# Substitutions in an antibody against a bacterial DUF493 protein

The starting design is an antibody Fv modelled against the strands, a loop and a helix of a bacterial DUF493 domain-containing protein.

Target: MKEKPKIDYPCEWSYTIITTDSDGMMKEVENLLGGKEYILTLSKKSSKGKYTSYNLTIMVKDEEERNSYFQGLQSINLIKFLI

Starting design: VH: QVQLPESGPRLVKPSETLSLTCSVSGEIDEDDLYQWTWIRQHPGKGLEWIGNIFGFLADNYSPSLKTRLTISIDTSKNQFYLRLNSATAADTAVYYCARGELRETSNNLFGTALDVWGQGTTVTVSS VL: DIVMTQSPLSLPVTPGEPASISCRSSQSLLSSPNNNRLDWYLQKPGQSPQLLIYLASNRASGVPDRFSGSGSGTYFTLKISRVEAEDVGVYYCMQQFFPPYTFGQGTKVEIK

All structures and binding outcomes here are computed, not measured. Antibody residues carry H: (heavy) or L: (light), target residues have no prefix, and numbering is sequential along each chain.

H:E30 and H:D31 meet the target's S46–Y51 loop, H:L33, H:F54 and H:L57 cover the strands, and L:F97 and L:F98 rest on the helix. Each trial alters the template, the best design so far.

## Trial 1

What does H:N108Q do to an asparagine that touches N77 and hydrogen-bonds to Q74's backbone? Predicted affinity holds steady. The longer amide reaches the backbones of Q74, I76 and I79 without evident benefit.

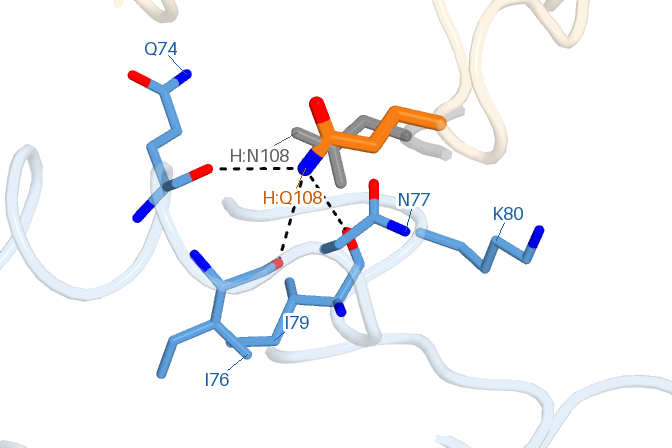
H:N108Q near Q74, I76 and I79, with the old side chain gray, the new orange and target residues blue. Throughout, dashed lines are the polar contacts of just the one model drawn; the text follows the consensus of the predictions, so the two can differ.

## Trial 2

How do H:L57S, H:N107L and L:R37M fare together? The leucine contacts I18, K44, K45, Y51 and S53, H:N107's backbone bonds to K80, and the arginine grazes Q74 and F81.

Predicted binding barely changes. All three replacements make little contact, but H:F56 settles against I18 and S46, perhaps compensating.

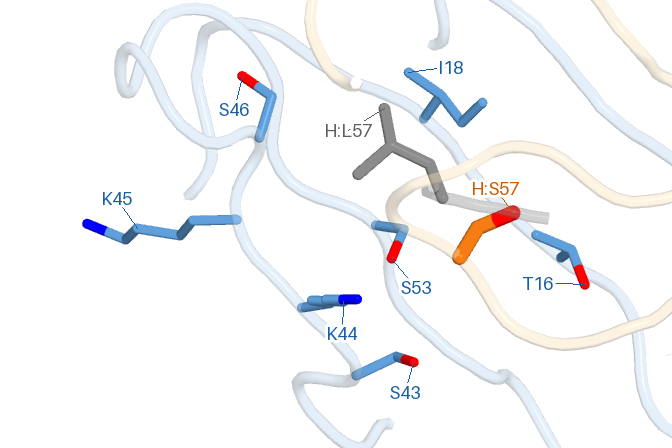
H:L57S beside I18, K44 and S53.

## Trial 3

What about H:L57I, H:L102F, L:F97L and L:F98N? H:L57 lies across the strands, H:L102 has no lasting contact, and the phenylalanines touch Q74 and F70, respectively.

The set is predicted to weaken binding. No reliable pose emerges, so contacts cannot explain the loss.

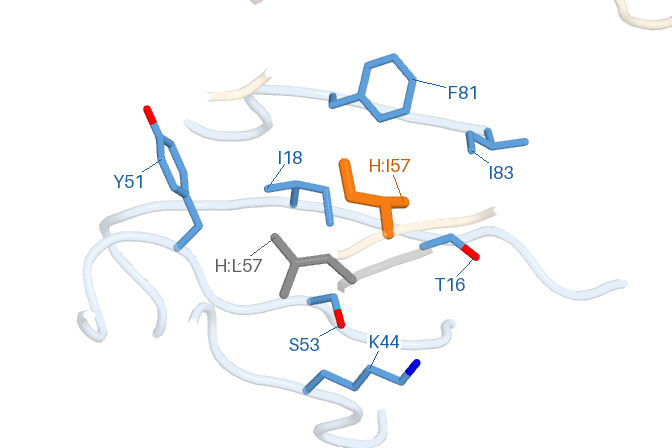
H:L57I with I18, Y51 and S53.

## Trial 4

Does H:N108R matter where asparagine meets Q74 and N77? Predicted affinity stays level. Arginine keeps both contacts, suggesting that its charge adds little here.

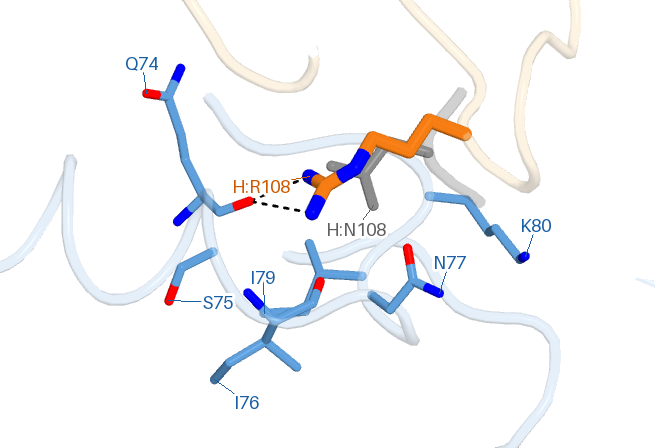
H:N108R beside Q74 and N77.

## Trial 5

What follows from H:F54S, H:N107S, H:L109V and L:S31D? H:F54 covers F81 and I83, H:N107 and H:L109 bond to K80 through their backbones, H:L109 also touches Y51, and L:S31 brushes Q74.

Predicted binding is similar, though the pose differs. H:V109 now covers F81 and I83, possibly standing in for the lost ring.

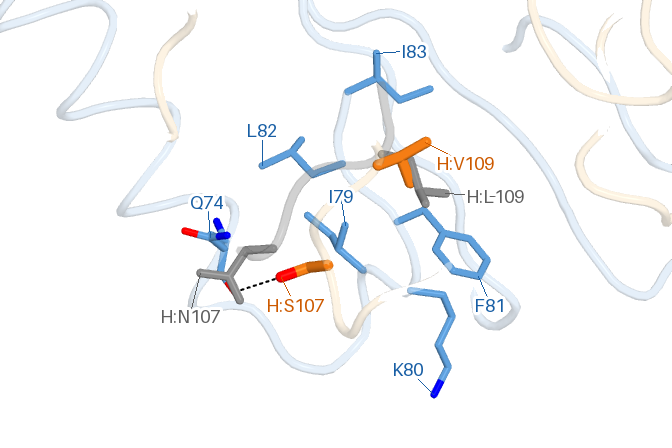
H:L109V and H:N107S near K80, F81 and I83, with the old binder overlaid on the new pose.

## Trial 6

How does L:S31T affect a serine that only skims Q74? It leaves predicted affinity much the same. Threonine rests against Q74, apparently too small a gain to matter.

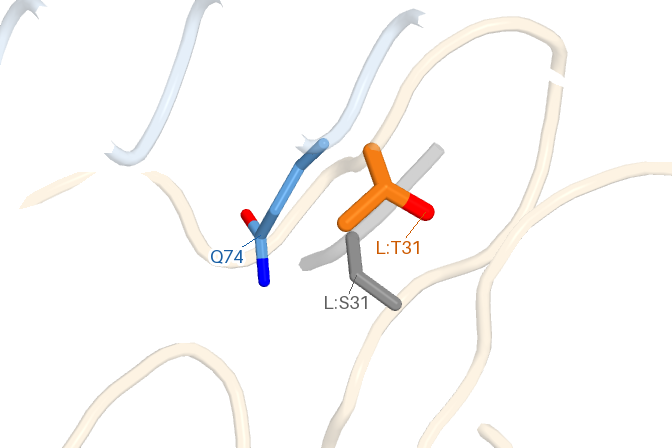
L:S31T next to Q74.

## Trial 7

What if H:L57E puts a charge where leucine contacts I18, K44 and their neighbours? Binding is predicted to stay comparable. Glutamate forms a salt bridge with K44, which may offset the lost packing.

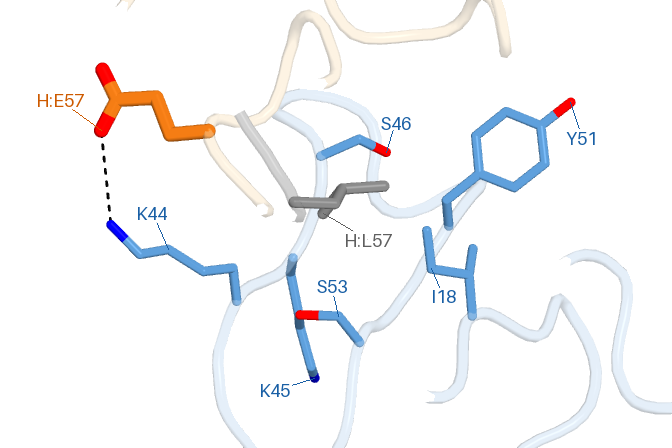
H:L57E among I18, K44 and Y51.

## Trial 8

What comes of H:L102S, at a position without stable target contact? Predicted affinity hardly moves. Serine also stays clear of the target, which probably explains the indifference.

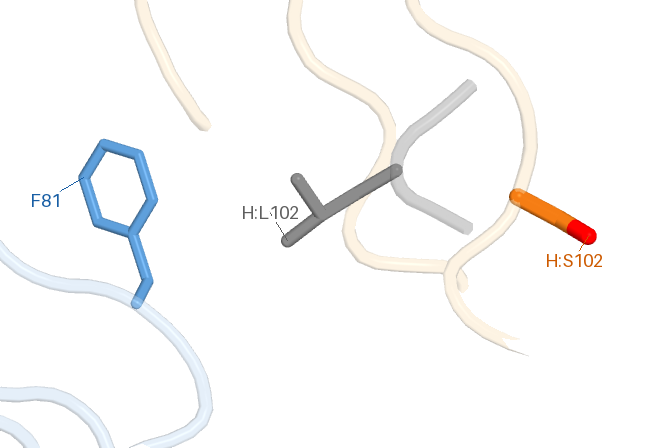
H:L102S shown with F81.

## Trial 9

What happens when L:F98V replaces the ring lying on F70? Predicted binding is essentially unaltered. Valine still touches F70, so a smaller hydrophobic group seems sufficient.

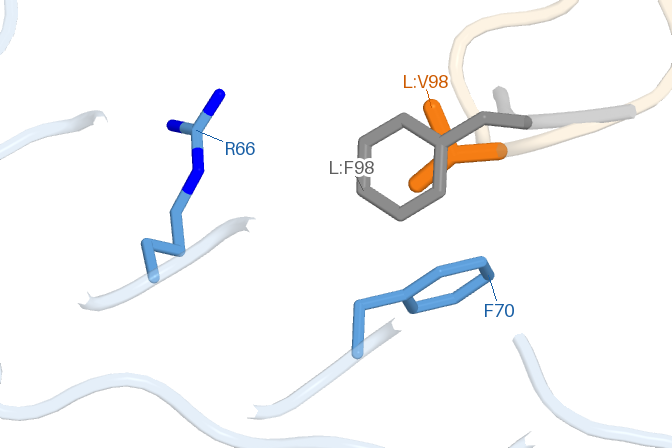
L:F98V near R66 and F70.

## Trial 10

How do H:E30D, H:N107G, H:N108I and H:F110Y combine? H:E30 touches S47, the asparagines bond to K80 and Q74, respectively, and H:F110 grazes both of those residues.

Predicted affinity is about the same, and the starting design remains the template. H:D30 gains hydrogen bonds to S47 while the other positions lose most contact, so the effects may cancel.

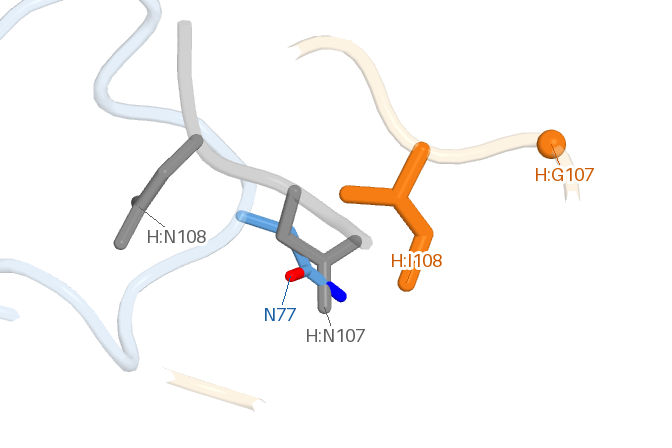
H:N108I and H:N107G near N77, with the old binder overlaid on the new pose.

## Trial 11

And H:E30D with H:D31E and H:N108Q? H:E30 touches S47, H:D31 bonds to S46 and the backbones of S47 and K48, and H:N108 meets Q74 and N77.

Predicted affinity increases, and all three enter the template. H:D30 bonds to S47, H:E31 extends its backbone bonding to G49 and K50, and H:Q108 merely brushes N77. The carboxylates plausibly suit this lysine-rich loop's backbone NH groups. Only H:D31E is previously untried, but its contribution is not isolated.

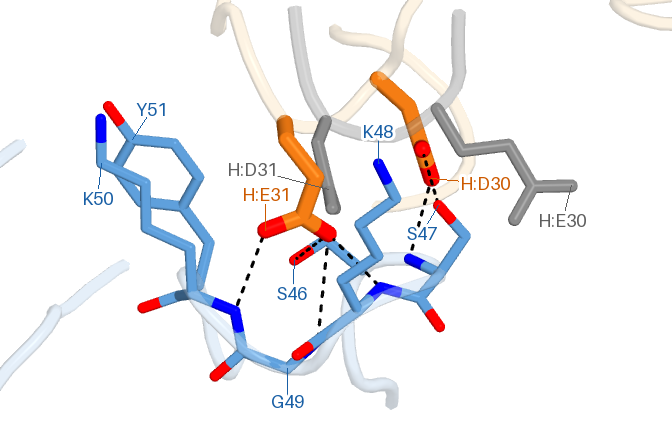
H:D31E and H:E30D along the S46–Y51 loop.

## Trial 12

Where do H:D30E, H:E31R and L:F98Y lead? The two acids hold the loop, and L:F98 lies on F70.

Together they are predicted to diminish binding. The pose shifts, and although L:Y98 bonds to N67, both heavy-chain positions lose their loop hydrogen bonds. Arginine may be repelled by K48 and K50.

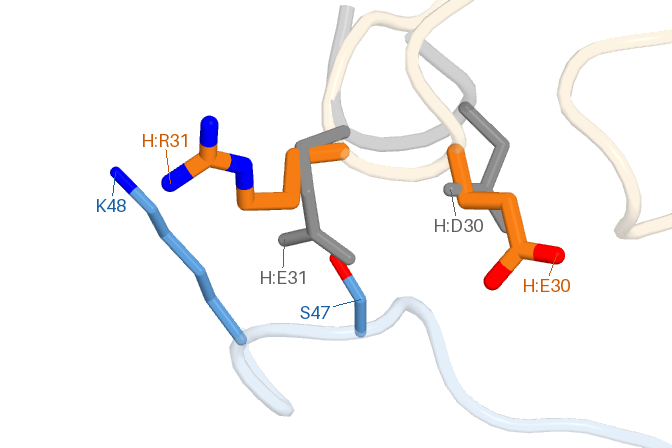
H:E31R and H:D30E near S47 and K48, with the old binder overlaid on the new pose.

## Trial 13

What does H:E31T alone do, given glutamate's hydrogen bonds from S46 through K50? Predicted affinity decreases. Threonine retains only packing against K48, probably lacking the reach and charge to hold the loop.

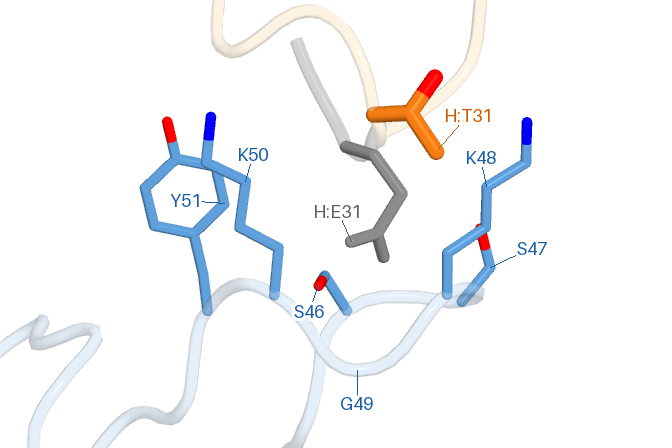
H:E31T beside S46, K48 and K50.

## Trial 14

What is the effect of H:L109Y, H:F110W, L:S32A and L:F97Y? H:L109 leans on K80, H:F110 grazes F81, L:S32 skims S75, and L:F97 has no lasting contact in this template.

The combination is predicted to strengthen binding and is carried forward. H:Y109 bonds to Y51 and, backbone to backbone, K80. L:Y97 touches F70 and bonds to Q71, L:A32 rests on S75, and H:W110 finds no stable partner. Tyrosine's ability to both pack and hydrogen-bond may help, though no single substitution can be credited.

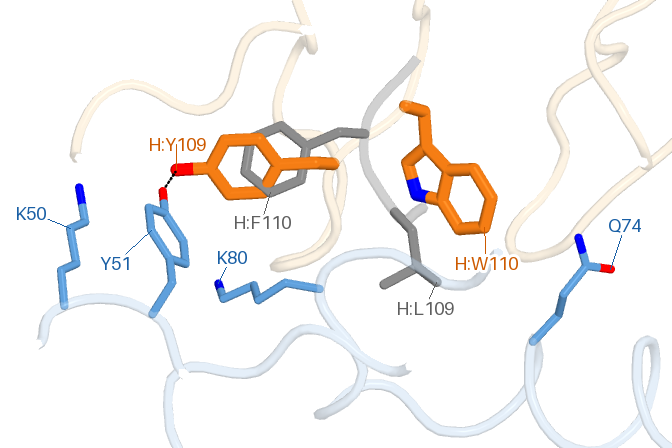
H:L109Y and H:F110W near Y51 and K80, with the old binder overlaid on the new pose.

## Trial 15

How does H:N60A fare where asparagine lies against I83? Predicted binding is little changed, so the template keeps asparagine. Alanine scarcely reaches I83, suggesting that this contact is dispensable.

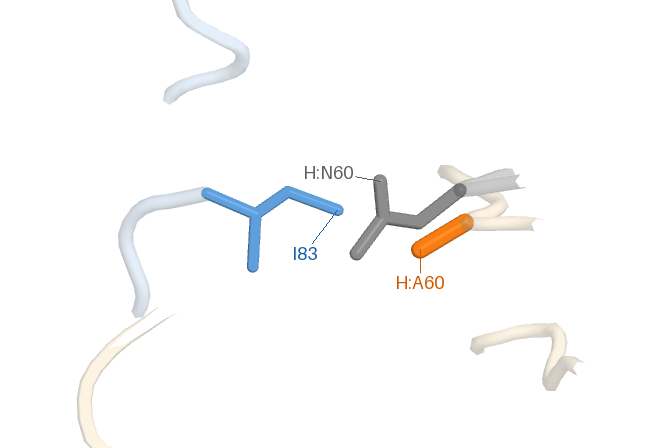
H:N60A next to I83.

## Trial 16

What does L:P33K do in place of a proline with no stable contact? It is predicted to boost binding and joins the template. Lysine lies against S75 and bonds to its backbone and to N77, while L:A32 gains contact with Q71 and Q74. Lysine's reach and a freer backbone may fit the helix end better, outweighing a lost salt bridge between H:E104 and K80.

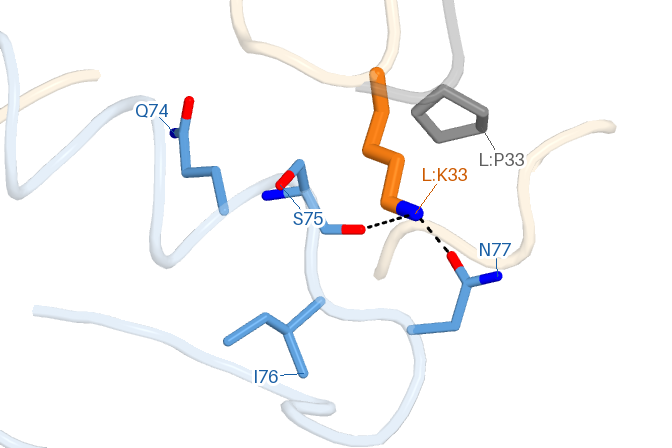
L:P33K beside S75 and N77.

## Trial 17

What about H:L57V, where leucine spans I18, K44–S46 and Y51–S53? This is predicted to weaken binding, so leucine stays. Valine touches only I18 and S53 and loses the backbone bond to S53.

Lost packing is an incomplete explanation, since the starting design tolerates glutamate and, in combination, serine. Branching next to the backbone may fit poorly, a feature shared by the isoleucine in trial 3.

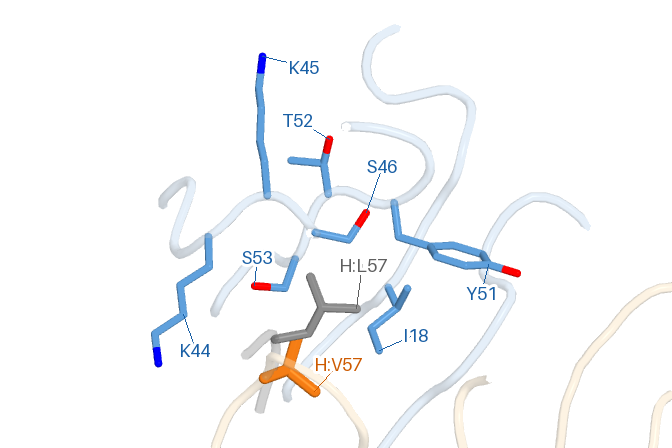
H:L57V among I18, K44, Y51 and S53.

## The resulting design

The best design comes from trial 16 and carries H:E30D, H:D31E, H:N108Q, H:L109Y, H:F110W, L:S32A, L:P33K and L:F97Y. It is predicted to bind far better than the start, with moderate confidence in the modelled interface.

Final design: VH: QVQLPESGPRLVKPSETLSLTCSVSGEIDDEDLYQWTWIRQHPGKGLEWIGNIFGFLADNYSPSLKTRLTISIDTSKNQFYLRLNSATAADTAVYYCARGELRETSNQYWGTALDVWGQGTTVTVSS VL: DIVMTQSPLSLPVTPGEPASISCRSSQSLLSAKNNNRLDWYLQKPGQSPQLLIYLASNRASGVPDRFSGSGSGTYFTLKISRVEAEDVGVYYCMQQYFPPYTFGQGTKVEIK

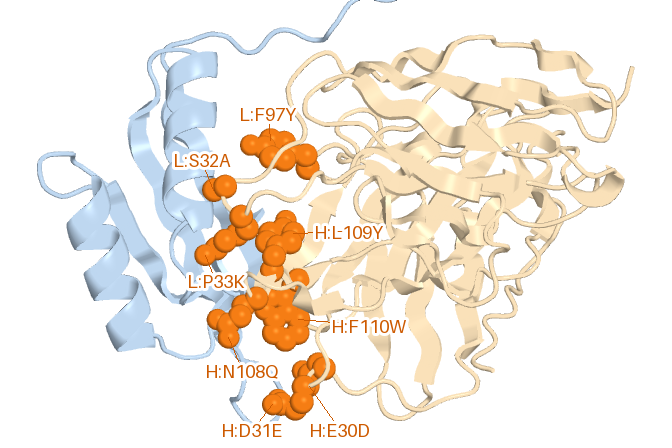
The final complex, with the target pale blue, the binder pale orange and substituted side chains as orange spheres.

## What does this target want from a binder?

At the S46–Y51 loop, the predictions favor acidic hydrogen-bond acceptors, particularly H:E31, accompanied by H:D30. Over I18, Y51, F81 and I83, they retain hydrophobic cover from H:L33, H:F54 and H:L57, though some polar replacements are tolerated.

Along the helix, they favor a long hydrogen-bond donor, L:K33, at S75 and N77. Small L:A32, aromatic L:Y97 and hydrophobic L:F98 complete that patch. Support for L:A32, L:Y97, H:Y109 and H:W110 is only collective, and the last two have contacts that vary between models.

The predictions argue against threonine or, less certainly, a positive charge in place of H:E31, and against valine or possibly isoleucine in place of H:L57.